A tyrosine flanked by lysines and isoleucines stands out on a helix near the C-terminus of small ribosomal subunit protein bS16, from Buchnera aphidicola subsp. Baizongia pistaciae. The binding site spans this helix and a neighbouring patch rich in proline and leucine. The binder is a helical minibinder of 82 residues.

Target sequence: MVKIRLVRLGAKKRPFYKIVIADSRYPRNGKFIEKIGFFKPLLSIKHPPQICINTLRITHWIKNGAIMSKRVKKLVKIHSYINKKIK

Starting binder: EEEEMEEELLSILLGEGMSPKERARETAKFVKKYGDSMSEEQKDVLRDYLMVKLDAKGLADEYEEEDTVEELAAIYDEKMQQ

All structures and outcomes here are computed predictions, with nothing measured at the bench. Each step is compared with the parent, meaning the best design so far.

## Step 1: R23K+K53R

Following R23K+K53R, the binder is predicted to bind about as tightly as the parent. On binder helix 3, R53 keeps the lysine's hydrogen bond to the backbone of target P41 and adds one to Q50. On helix 2, position 23 only grazes the target with either side chain. Both substitutions preserve charge, and neither is kept.

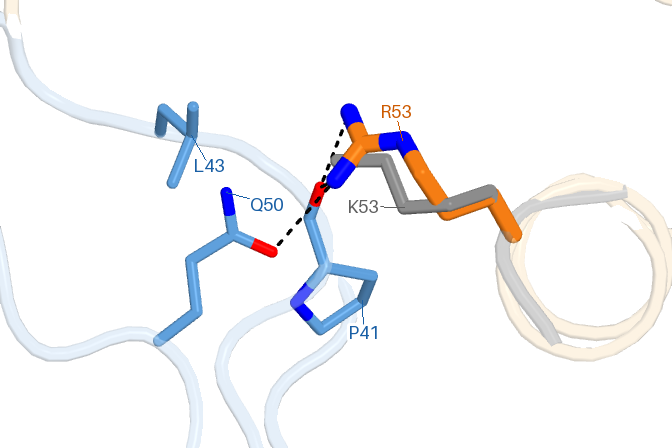
K53R beside target P41, L43 and Q50, with the old side chain gray, the new one orange and target residues blue. Throughout, dashed lines are the polar contacts of just the one model drawn; the text counts only contacts that most of the models share.

## Step 2: R23Q+D48A

The predicted binding call for R23Q+D48A is a gain. Q23 rests against target L43, which the arginine only brushed. On helix 3, A48 gives up the aspartate's salt bridge to target K77 but still meets K74 and I78. A small nonpolar residue may suit that spot, although neither substitution can be credited alone. This design becomes the parent.

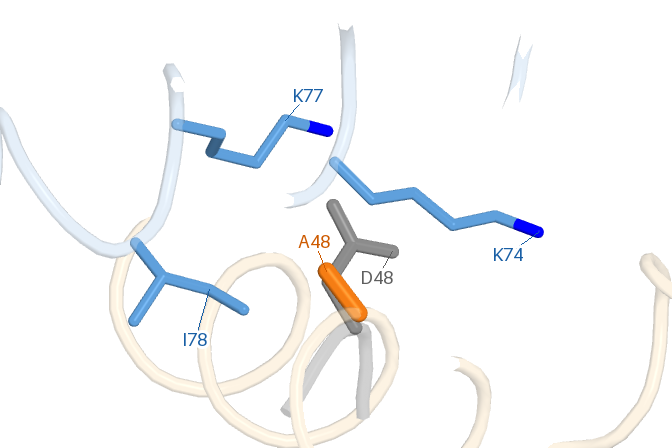
D48A with target K74, K77 and I78.

## Step 3: M51E

If M51E is applied, binding is expected to stay about flat. The helix 3 glutamate lies against target K74, as methionine did, and adds a salt bridge. Elsewhere, binder Q42 loses its hydrogen bond and packing with target Y81, and binder V45 loses target I78, possibly offsetting the new pairing. The parent stays.

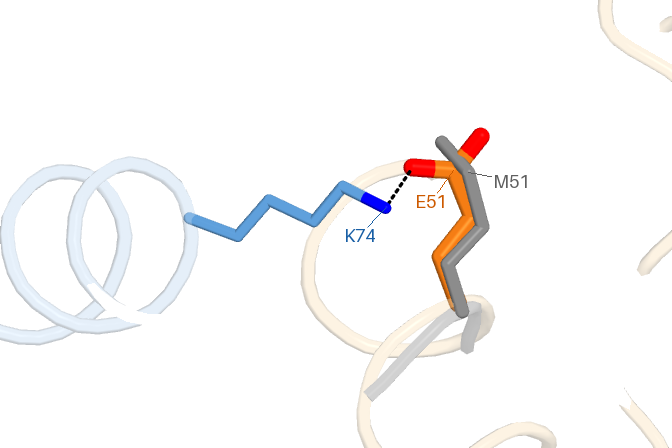
M51E next to target K74.

## Step 4: V45Y

Entry for V45Y: relative to the parent, predicted binding deteriorates sharply. V45, on helix 3, nestles among target K77, I78 and Y81. The variant cannot be placed reliably, so its contacts are unknown, but a tyrosine is probably too bulky for this space. Valine stays.

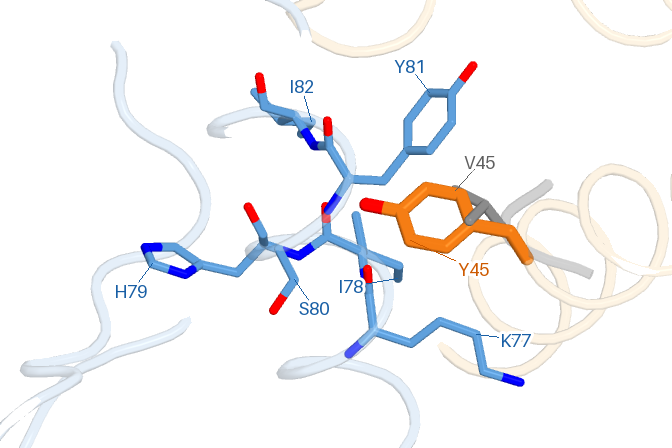
V45Y laid onto the parent's pose, among target K77, I78, Y81 and I82.

## Step 5: Q42F

Following Q42F, the binder is predicted to bind less tightly. On helix 3, phenylalanine still contacts target Y81 but cannot make glutamine's hydrogen bond. Binder E6 also loses its hydrogen bond to Y81, and binder V45 leaves target I78. Since step 3 tolerates losing the Q42 bond, the cost may come from stripping both polar partners from the tyrosine. Q42 stays.

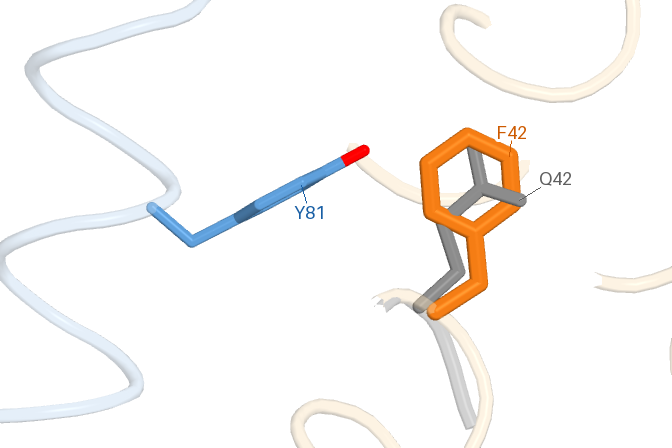
Q42F beside target Y81.

## Step 6: V52D

The computed binding call for V52D is a large loss. This helix 3 valine sits against target F39, K74 and L75. Aspartate retains only F39 of these and forms a salt bridge to R71, while binder K53 loses its hydrogen bond to target P41. Placing a charge in a hydrophobic patch likely costs more than the salt bridge returns. The substitution is dropped.

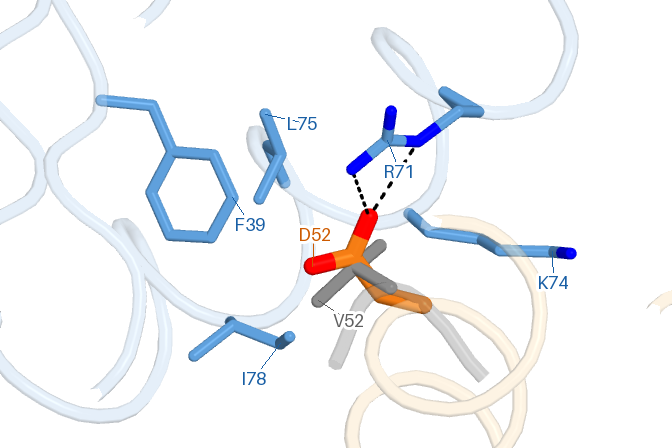
V52D among target F39, R71, K74, L75 and I78.

## Step 7: K57L

With K57L applied, modelled binding stays roughly flat. Leucine on helix 3 settles against target L42, which the parent's lysine hardly reaches. Binder A56 gains target Y17, but binder Q42 loses its hydrogen bond to target Y81. These shifts may cancel, and the parent is retained.

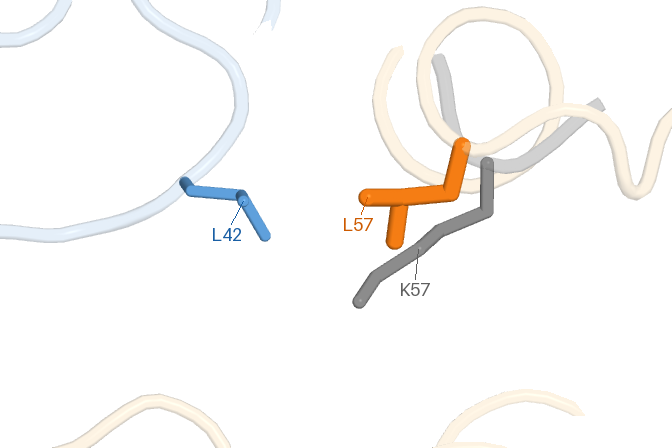
K57L near target L42.

## Step 8: D44E

Entry for D44E: predicted binding persists essentially unchanged. The longer helix 3 side chain turns a glancing contact with target K77 into a salt bridge. Such a pair may add little where water competes for both charges. D44 stays.

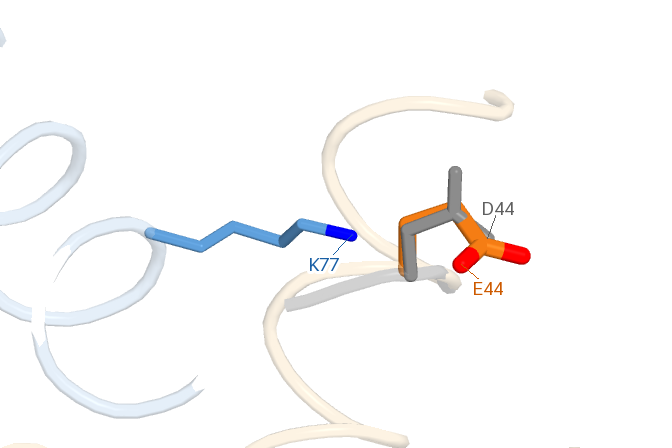
D44E alongside target K77.

## Step 9: A48E

Following A48E, the binder is expected to hold the target less tightly. Glutamate keeps alanine's contacts with target K74 and I78, reaches K77 and forms a salt bridge with K74. However, binder V45 loses target K77 and binder M51 loses target K74, suggesting that the larger side chain disturbs its neighbours. Alanine stays.

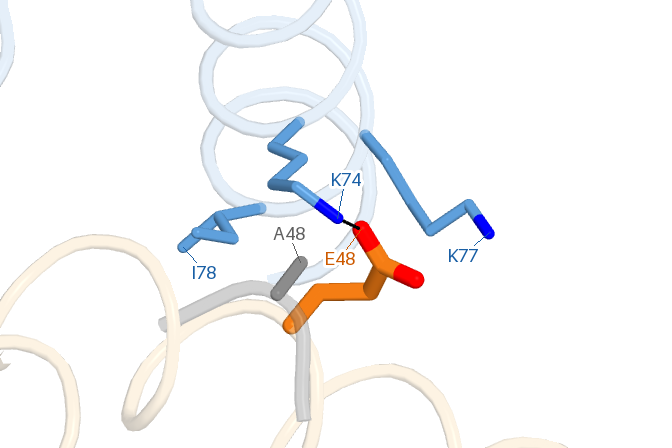
A48E with target K74, K77 and I78.

## Step 10: K57Y

The predicted binding call for K57Y is no appreciable change. Lysine skims target L42, and tyrosine only skims P41 and L42. Together with step 7, this suggests a tolerant position at the rim of the interface. The parent stands.

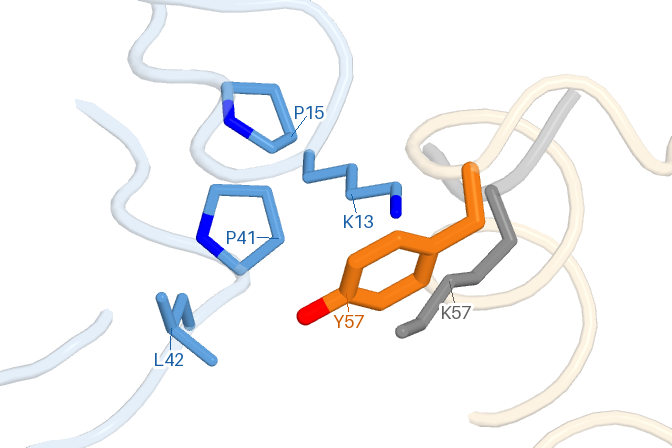
K57Y near target K13, P15, P41 and L42.

## Step 11: K53F

If K53F is applied, binding is predicted to go up. The lysine's hydrogen bond to the target P41 backbone gives way to a ring lying against target F39, P41, L43 and P49. Binder P20 also gains target L43, and binder V52 gains target I78. This nonpolar patch appears to prefer a hydrophobic partner to a charged one. The variant becomes the parent.

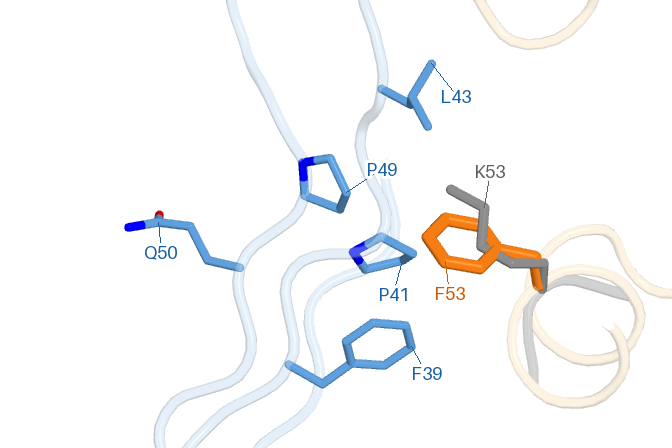
K53F among target F39, P41, L43, P49 and Q50.

## Step 12: V52T

Entry for V52T: relative to the parent, computed binding deteriorates. Threonine keeps target F39 but loses valine's contacts with K74, L75 and I78. The two side chains are similar in size, so polarity is the likely problem, consistent with the larger penalty for aspartate. Valine stays.

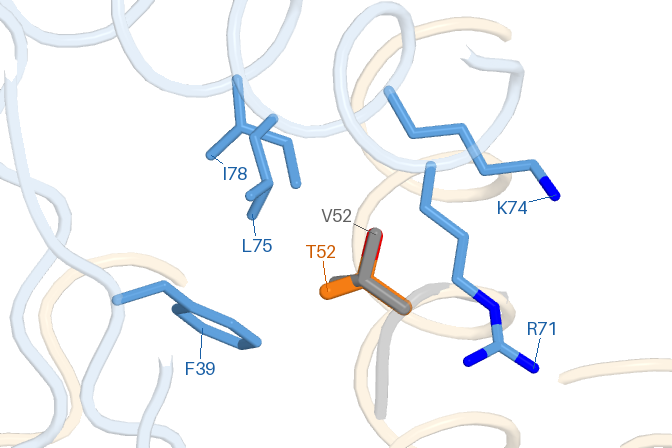
V52T with target F39, R71, K74, L75 and I78.

## Step 13: A48K

Following A48K, the binder is predicted to bind far less tightly. Alanine fits against target K74 and I78, whereas the lysine variant yields no trustworthy arrangement. Repulsion from target K74 and K77 plausibly compounds the crowding suggested by glutamate. The substitution is discarded.

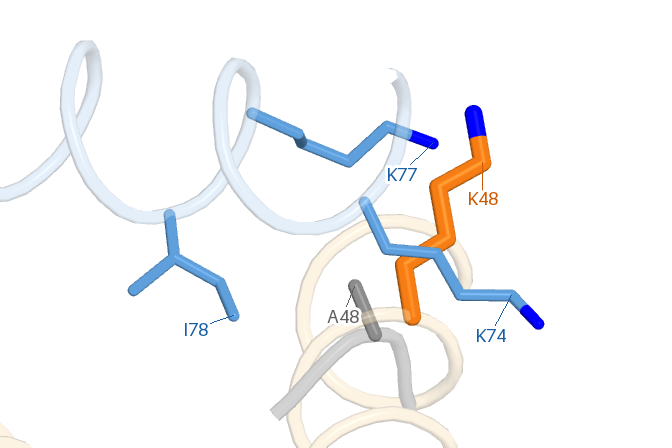
A48K laid onto the parent's pose, beside target K74, K77 and I78.

## Step 14: A56M

The modelled binding call for A56M is a loss. This helix 3 alanine touches target P41, while methionine reaches Y17, F39 and R71 instead. Binder V52 loses target I78, and binder Q23 shifts from target L43 to L42. The added bulk may unsettle the surrounding fit. A56 stays.

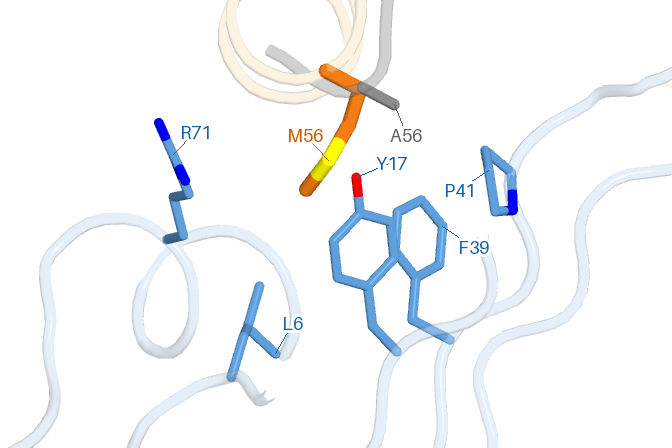
A56M among target L6, Y17, F39, P41 and R71.

## Step 15: E6W

If E6W is applied, binding is expected to go down steeply. From helix 1, E6 makes a hydrogen bond to target Y81 and a salt bridge to K85. The variant has no dependable placement, but tryptophan's inability to stand in for the carboxylate, along with its bulk, is a likely cause. E6 stays.

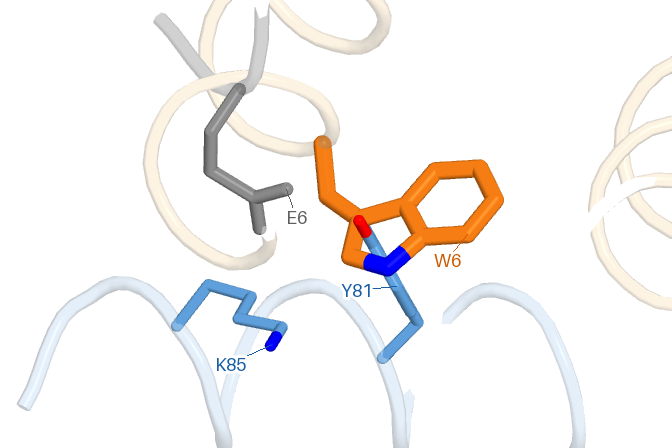
E6W laid onto the parent's pose, near target Y81 and K85.

## Step 16: F53I

Entry for F53I: predicted binding remains about the same. Of the ring's target partners F39, P41, L43 and P49, isoleucine keeps only P41. The benefit in step 11 may therefore owe more to replacing a charge with a hydrophobic group than to the ring's reach. F53 is retained.

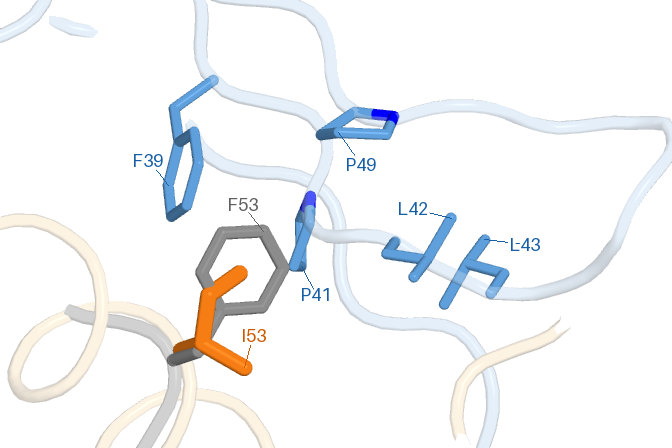
F53I with target F39, P41, L42, L43 and P49.

## Step 17: E1S

Following E1S, the binder is predicted to bind more tightly. Neither glutamate nor serine at the binder's N-terminus makes lasting contact with the target, so the contacts do not explain this result. The variant becomes the parent.

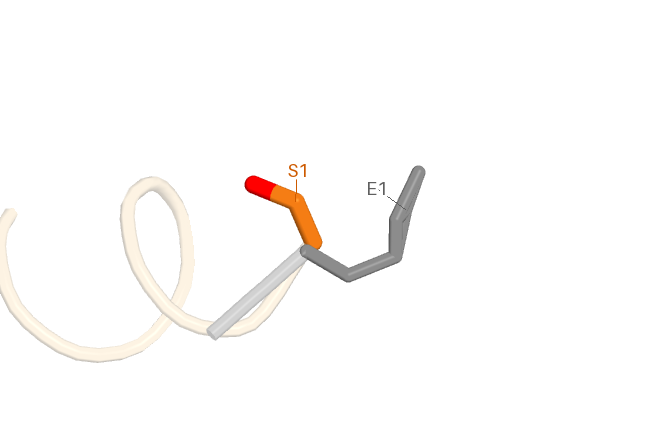
E1S, with no target residue close enough to draw.

## Step 18: M18Y

The computed binding call for M18Y is little or no change. From a binder loop, methionine brushes target L42, S44 and I45, and tyrosine brushes L43, S44 and I45. Binder V45 regains target I78 without evident benefit. M18 stays.

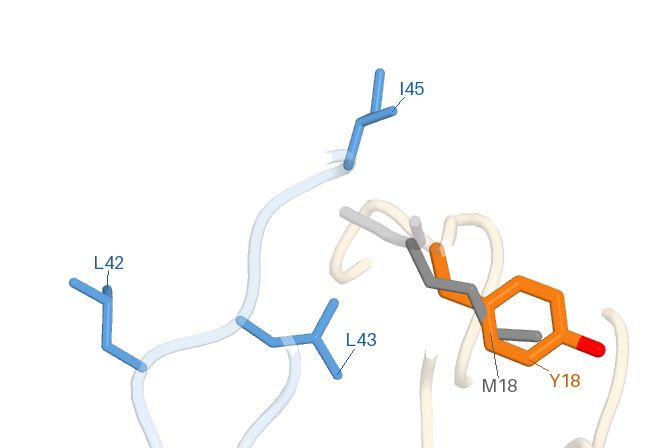
M18Y near target L42, L43 and I45.

## The resulting design

The best design comes from step 17 and carries E1S+R23Q+D48A+K53F. It is predicted to bind far better than the start, and its interface is modelled with confidence.

Final binder: SEEEMEEELLSILLGEGMSPKEQARETAKFVKKYGDSMSEEQKDVLRAYLMVFLDAKGLADEYEEEDTVEELAAIYDEKMQQ

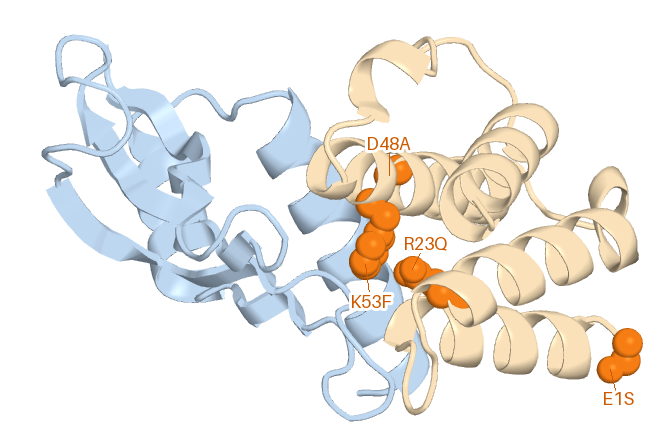
The final complex, with the target pale blue, the binder pale orange and side chains that differ from the start as orange spheres.

## What this target wants

Around target Y81, the predictions favor polar partners: binder E6, which also pairs with target K85, and binder Q42. Binder leucines 9, 10, 13 and 14 line the same target helix, though none is varied here.

Along binder helix 3, they favor compact nonpolar side chains: valine at 45 and 52, and alanine at 48 and 56. Position 53 does best with a hydrophobic residue facing target P41, with phenylalanine and isoleucine faring similarly. Binder positions 18, 44, 51 and 57 tolerate the substitutions tried.

The predictions disfavor aromatic replacements at binder positions 6, 42 and 45, long charged residues at 48, polarity at 52 and extra bulk at 56. Although the site is rich in lysine, no variant that adds a salt bridge through its substituted residue improves predicted binding, so a close nonpolar fit appears to matter more than extra charge pairs.